The target is a GNAT family N-acetyltransferase from Rhodobacterales, with the sequence: MIDLLAPDDAPTPAMLRAWFEAAHTGAGTPFLPPDHADALARYALLRGEGVSMMEAVAPAFRDPPRDVSWEILGDDAPGQNWHDHRDPQRAYALFRQKLDWARRDRARLDYKLWLRPAGDA

Its site combines strand residues with neighbouring loops and helices, and is met by a 93-residue minibinder that starts as: MTKAEKKAEKFLKKIEKELEELLEKIKNSKDKSEAMKEFKKKYKETMKAVPKFIEKLRKKYGGQVTEDLVEDIYAKAMAILRKFMFKFMNLMD

Predicted structure:
Amino acid sequence: MIDLLAPDDAPTPAMLRAWFEAAHTGAGTPFLPPDHADALARYALLRGEGVSMMEAVAPAFRDPPRDVSWEILGDDAPGQNWHDHRDPQRAYALFRQKLDWARRDRARLDYKLWLRPAGDA
Amino acid sequence: MTKAEKKAEKFLKKIEKELEELLEKIKNSKDKSEAMKEFKKKYKETMKAVPKFIEKLRKKYGGQVTEDLVEDIYAKAMAILRKFMFKFMNLMD
Repeated sequence: MIDLLAPDDAPTPAMLRAWFEAAHTGAGTPFLPPDHADALARYALLRGEGVSMMEAVAPAFRDPPRDVSWEILGDDAPGQNWHDHRDPQRAYALFRQKLDWARRDRARLDYKLWLRPAGDA
Repeated sequence: MTKAEKKAEKFLKKIEKELEELLEKIKNSKDKSEAMKEFKKKYKETMKAVPKFIEKLRKKYGGQVTEDLVEDIYAKAMAILRKFMFKFMNLMD
């Protein structure tokens, strides 16, 4: 057995469940590297939930959280924030754009996520 | 408790009170778009206020402002902000 079978950066099911629970509390998830944040966002999408808001931080400023940016996803355009659409697919698309944008800018960021269920509320 | 620590506690309580007052104002608002703008503005102002407060604290109290105190101020301010972010999002649902 070669360690090529070991999970490198992939989160375990237990980690995803714990992060999913935390994402419904005021504290949010831990700060997650981009691949873990994306895995959680996809896990949430499969469960009918979307990323409503997030915080981003460069690791050097995470402890203490001195330069943390917070946003409601999509709030920079009419009709695009979570409260306008409540659509997990749209929330995921917007979240992916944020990750892709950070990668293009070579920004190494970690993310806290908050999740909300799809619905008529 | 040092004078710097007492000042920091008052600063954090002021932040919390201002956010409580804003949340009550928003709770009574019919305009969700305006409520969103007001909360985002207050959040940004609060985030900028922390380093400015720490700079003032250092100028006035010098050696009383340890790295541990600075870390504590940031951690507590962020905890307060996250508490009110969550409450705000619940109101908008």

Target M53, W70, I72 and W114 offer nonpolar surface, while E55, R66, R86 and R116 supply charge. The binder engages the site through its second and third helices. All structures and binding changes described here are computational predictions rather than observations. Each candidate is built on, and compared with, the best design so far.

Bearing E71D+M78W+M89Q, the binder is predicted to bind more strongly than the starting design. In helix 3, position 71 exchanges packing on target P64 for salt bridges with R62 and R66. Binder W78 retains contact with target V68 and hydrogen-bonds to the P65 backbone, while Q89 leaves target I72 and H83 and hydrogen-bonds to S52. The new polar pairings plausibly help, though no edit can be credited alone. All three are carried forward.

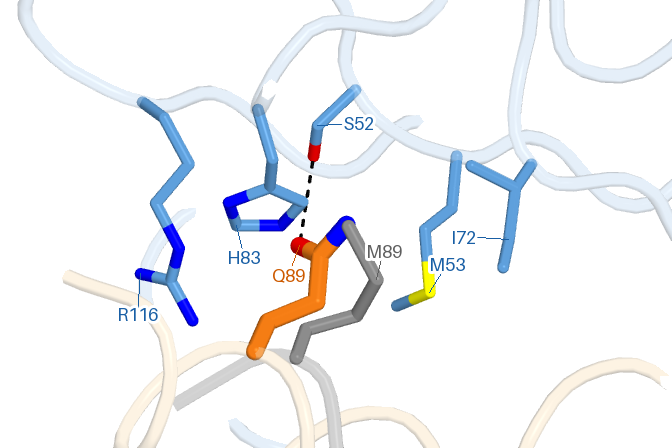
M89Q beside target S52, M53, I72 and H83, with the old side chain gray, the new one orange and target residues blue. Dashes in these pictures mark polar contacts in a single prediction; the discussion ignores those that don't recur across predictions.

The predicted consequence of Y74F+L81E+D93E is greatly weakened binding. Previously, binder Y74 rests on target R66, L81 grazes W70, and the terminal D93 pairs with R86 and R116. The candidate cannot be placed reliably, so a penalty for putting charge beside W70 remains conjecture.

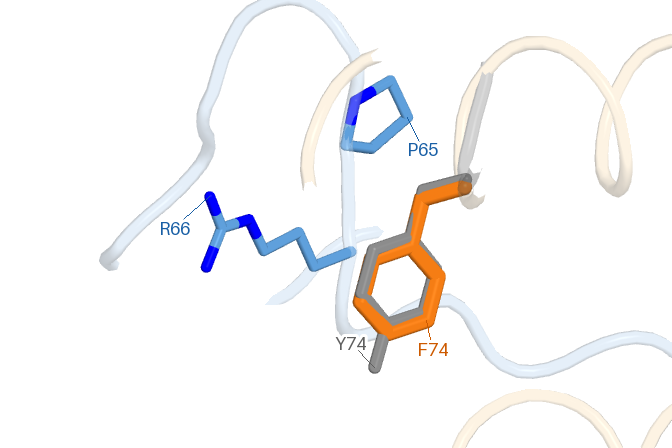
Y74F overlaid on the earlier pose, near target P65 and R66.

Against the target, the D71E+Y74L candidate is modelled to perform worse than the best design so far. The longer E71 keeps the salt bridge to target R66 but loses that to R62. Leucine still touches R66, yet binder E67 loses its backbone hydrogen bond to that arginine and V70 its packing, suggesting a looser hold on this loop.

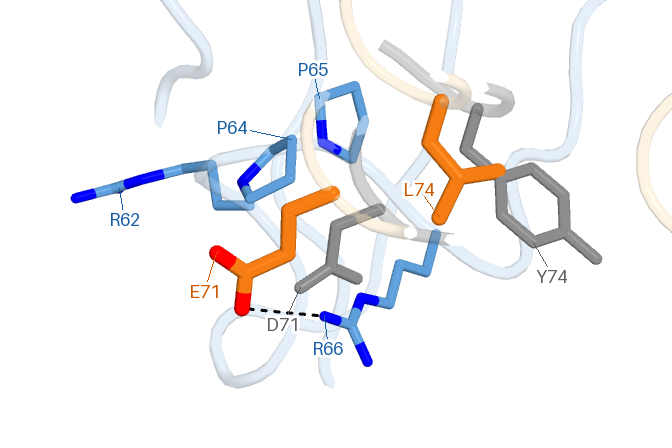
D71E+Y74L with target R62, P64, P65 and R66.

For M36F+F39Q+L81I, computed affinity improves. In helix 2, F36 settles against target I72, N81 and H83, which methionine only brushed, and Q39 gains marginal contact with I72 and D75. In helix 3, I81 meets target W70 more fully than leucine did. Better-filled surface is a likely explanation, and the edits are retained together.

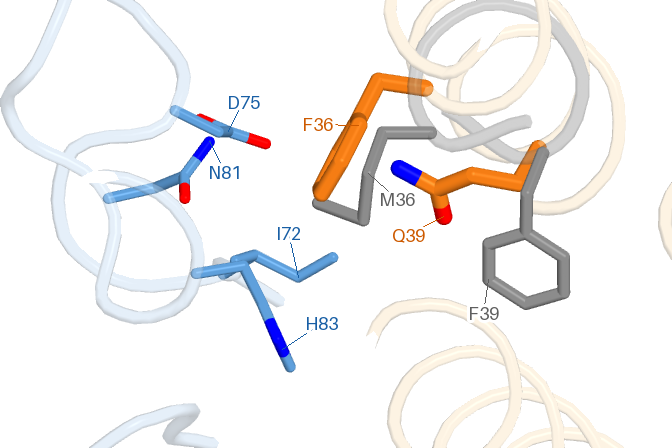
M36F+F39Q with target I72, D75, N81 and H83.

Carrying W78Y+D93P, the binder is expected to bind far less strongly. Tyrosine shifts the hydrogen bond from the backbone of target P65 to that of R66. Proline bonds to target R86 through its backbone but forfeits the salt bridges with R86 and R116, and binder N90 loses its bond to R116. Removing the acidic side chain may account for part of the decline.

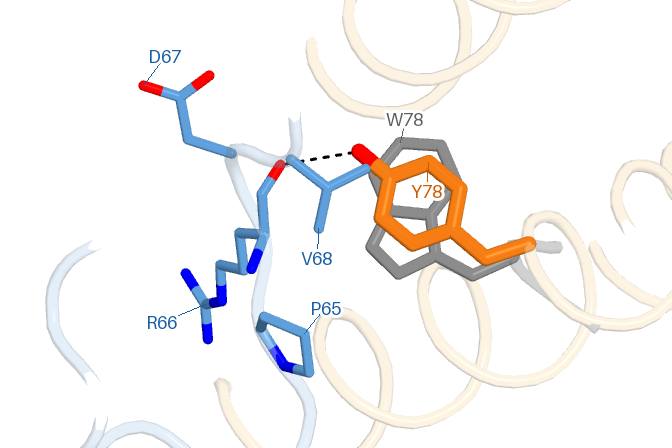
W78Y beside target P65, R66 and V68.

E67Q+Y74D+D93Q results in much weaker predicted binding. The glutamines neutralize acids that paired with target R66 (binder position 67) and with R86 and R116 (position 93), while D74 removes a ring that lay against R66. No dependable arrangement emerges to show which change matters.

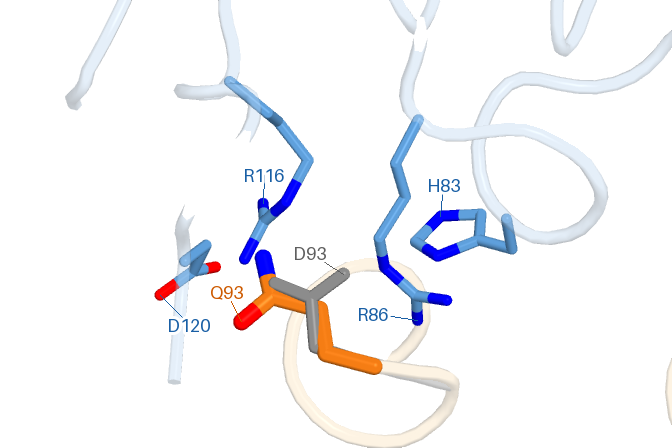
D93Q overlaid on the earlier pose, near target H83, R86, R116 and D120.

The Q39R+K40E+F86Y candidate fares far worse in prediction, and its placement is uncertain. Binder Q39 and K40 had only light contact near target D75, whereas F86 lay against H24, T25, G26 and W114. An acid near D75 or a hydroxyl crowding the F86 site could each be unfavorable.

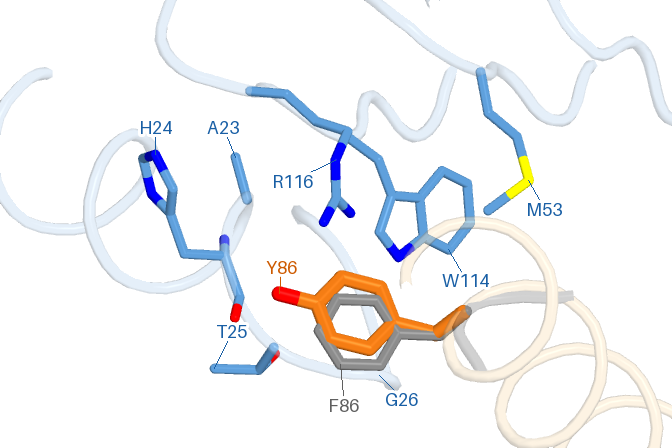
F86Y overlaid on the earlier pose, among target H24, T25, G26 and W114.

With L22F+Y43R, modelled affinity rises above that of the best design so far. Position 22, in helix 1, has no persistent target contact before or after. In helix 2, R43 still lies on target W70 but lacks tyrosine's hydrogen bond to its backbone. Binder K32 and M92 gain interactions with target H83 as others lapse, so the contacts do not clearly explain the gain. Both edits are kept.

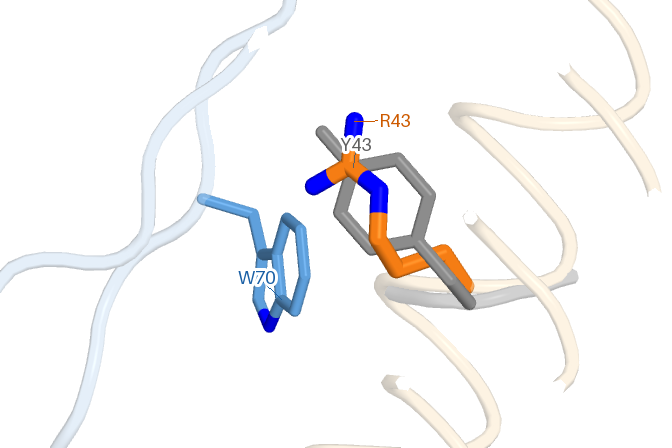
Y43R beside target W70.

Bearing K37R+M47Q+E67D, the binder is predicted to bind less strongly. Position 37 stays off the interface, and Q47 replaces packing on target V68 with a hydrogen bond to its backbone. The shorter D67 loses the salt bridge to target R66, suggesting that reach matters here as well as charge.

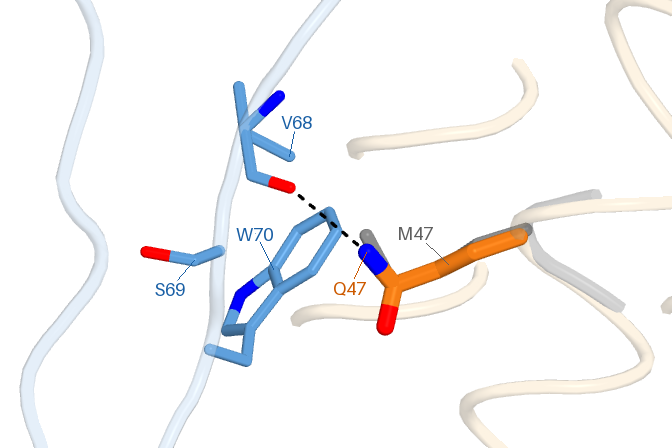
M47Q with target V68, S69 and W70.

The computed consequence of M47N+Y74W is a large loss of binding strength. Asparagine gives up methionine's packing on target V68 and W70, while W74 remains on R66. Binder W78 also loses its hydrogen bond to target P65, and I81 its contact with W70, so the disturbance appears to spread beyond the edited positions.

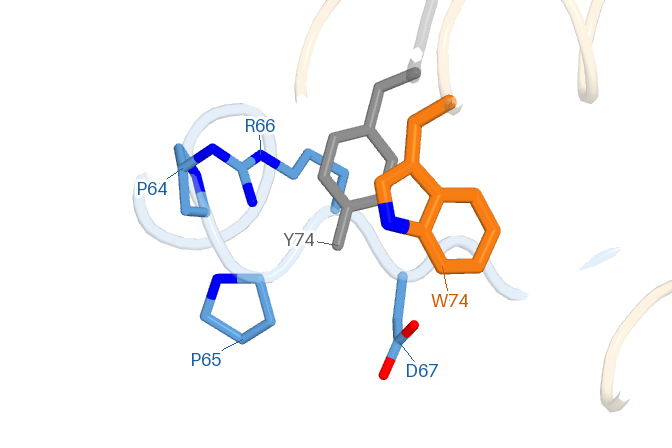
Y74W beside target P64, P65 and R66.

Against the target, Y74W+R82K is expected to perform far worse, with no trustworthy bound structure. Binder R82 had formed a salt bridge with target E55 while lying against W70, K112 and W114. Lysine keeps the charge without arginine's flat guanidinium group, but Y74W, shared with the preceding candidate, could equally be responsible.

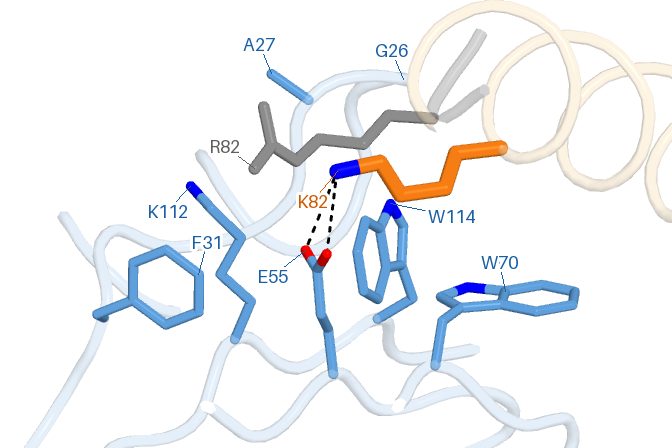
R82K among target E55, W70, K112 and W114.

For W78F+F86M, predicted affinity declines. F78 still covers target R66 and V68 but has no ring NH to donate to the P65 backbone. M86 stays on target H24, T25 and G26 but loses W114. Either loss may contribute, although both edits preserve hydrophobic character.

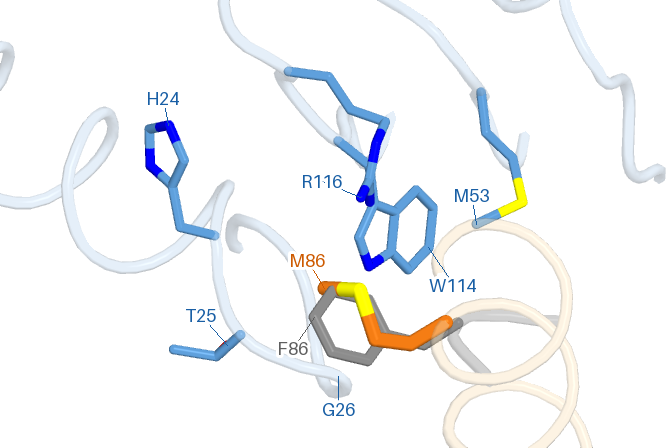
F86M among target H24, T25, G26 and W114.

With R82M+F86T, the binder is modelled to bind much less strongly. Methionine cannot reproduce the salt bridge to target E55, and threonine offers little of the surface that phenylalanine laid against H24 and W114. These are inferences from the earlier contacts, since the candidate's own placement is unresolved.

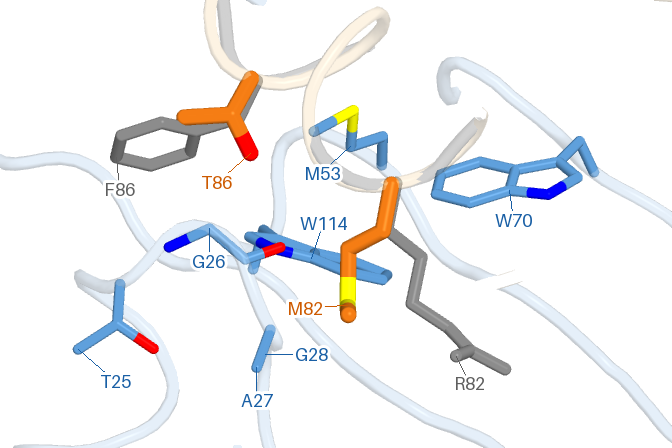
R82M+F86T overlaid on the earlier pose, near target T25, G26, W70 and W114.

K48E+W78I+N90E leads to weaker computed binding. Position 48 makes no lasting contact either way. I78 packs broadly on target P65, R66, V68 and W70 but loses the hydrogen bond to P65. E90, despite its complementary charge, only skims target R116, to which asparagine was hydrogen-bonded. The added packing apparently does not make up for these losses.

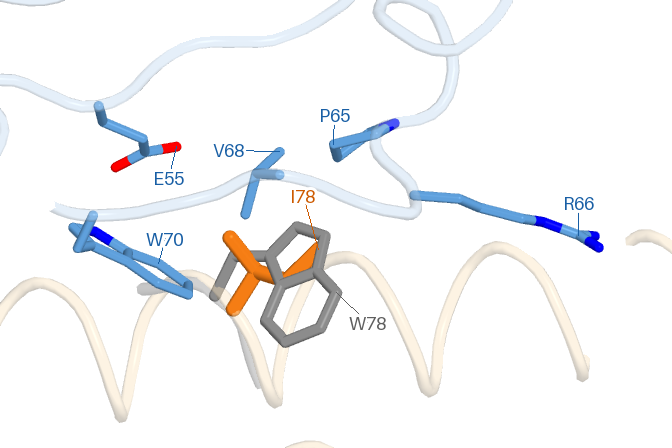
W78I with target P65, R66, V68 and W70.

The K32T+A75W+Q89V candidate is predicted to perform far worse than the best design so far. T32 loses contact with target H83, and the bulky W75 touches P64 as alanine did. V89 keeps target M53 and gains I72 but cannot hydrogen-bond to S52, a plausible cost that cannot be separated from the other edits.

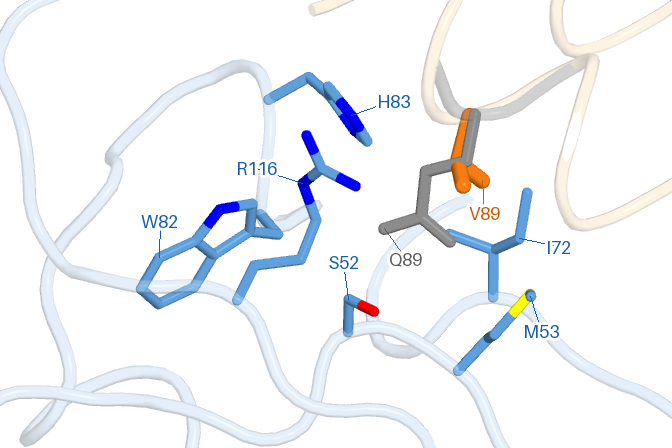
Q89V among target S52, M53, I72 and H83.

For F36H+R82N+N90Y, expected affinity falls sharply. The edits put a more polar ring where binder F36 met target I72, remove the charged partner of E55, and replace the asparagine bonded to R116. Without a credible bound structure, the loss cannot be apportioned.

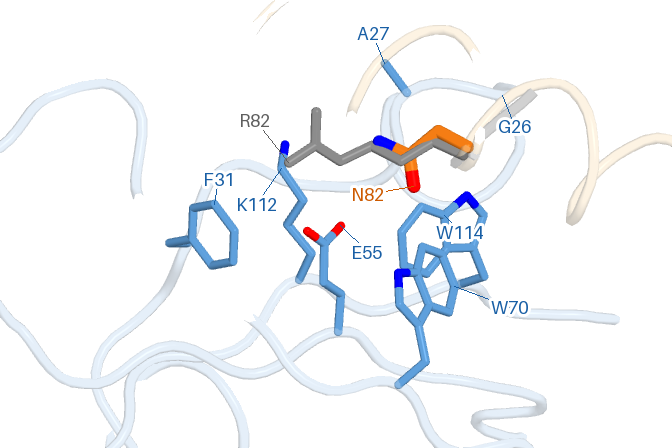
R82N overlaid on the earlier pose, near target E55, W70, K112 and W114.

The best design overall carries L22F+M36F+F39Q+Y43R+E71D+M78W+L81I+M89Q and is predicted to bind far better than the start, with a confidently modelled interface. Its sequence is: MTKAEKKAEKFLKKIEKELEEFLEKIKNSKDKSEAFKEQKKKRKETMKAVPKFIEKLRKKYGGQVTEDLVDDIYAKAWAIIRKFMFKFQNLMD

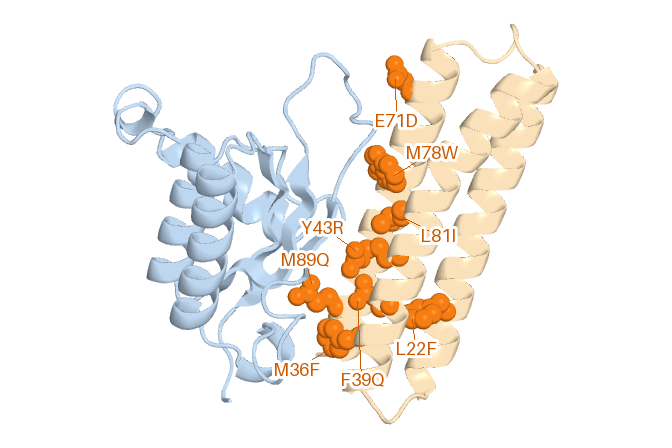
The final complex, with the target pale blue, the binder pale orange and side chains that differ from the start as orange spheres.

The predictions favor a binder whose third helix combines nonpolar packing with well-placed polar groups, although the evidence comes from grouped edits. At the target's P64–V68 loop, they favor acidic E67 and D71 for R66, tyrosine at 74, and a tryptophan at 78 that both packs and donates a hydrogen bond. Centrally, binder I81, M85 and F86 provide nonpolar cover for target M53, W70 and W114, while R82 pairs with E55 and Q89 with S52. At the binder's end, N90 and acidic D93 suit target R116, with D93 also reaching R86. Helix 2 adds aromatic F36 against target I72 and H83, and the long side chains of R43 and M47 against W70. The predictions disfavor combinations that neutralize the binder's arginine-facing acids, shorten E67, replace Y74, R82 or F86, make position 47 polar, or sacrifice the hydrogen bonds of W78, Q89 and N90.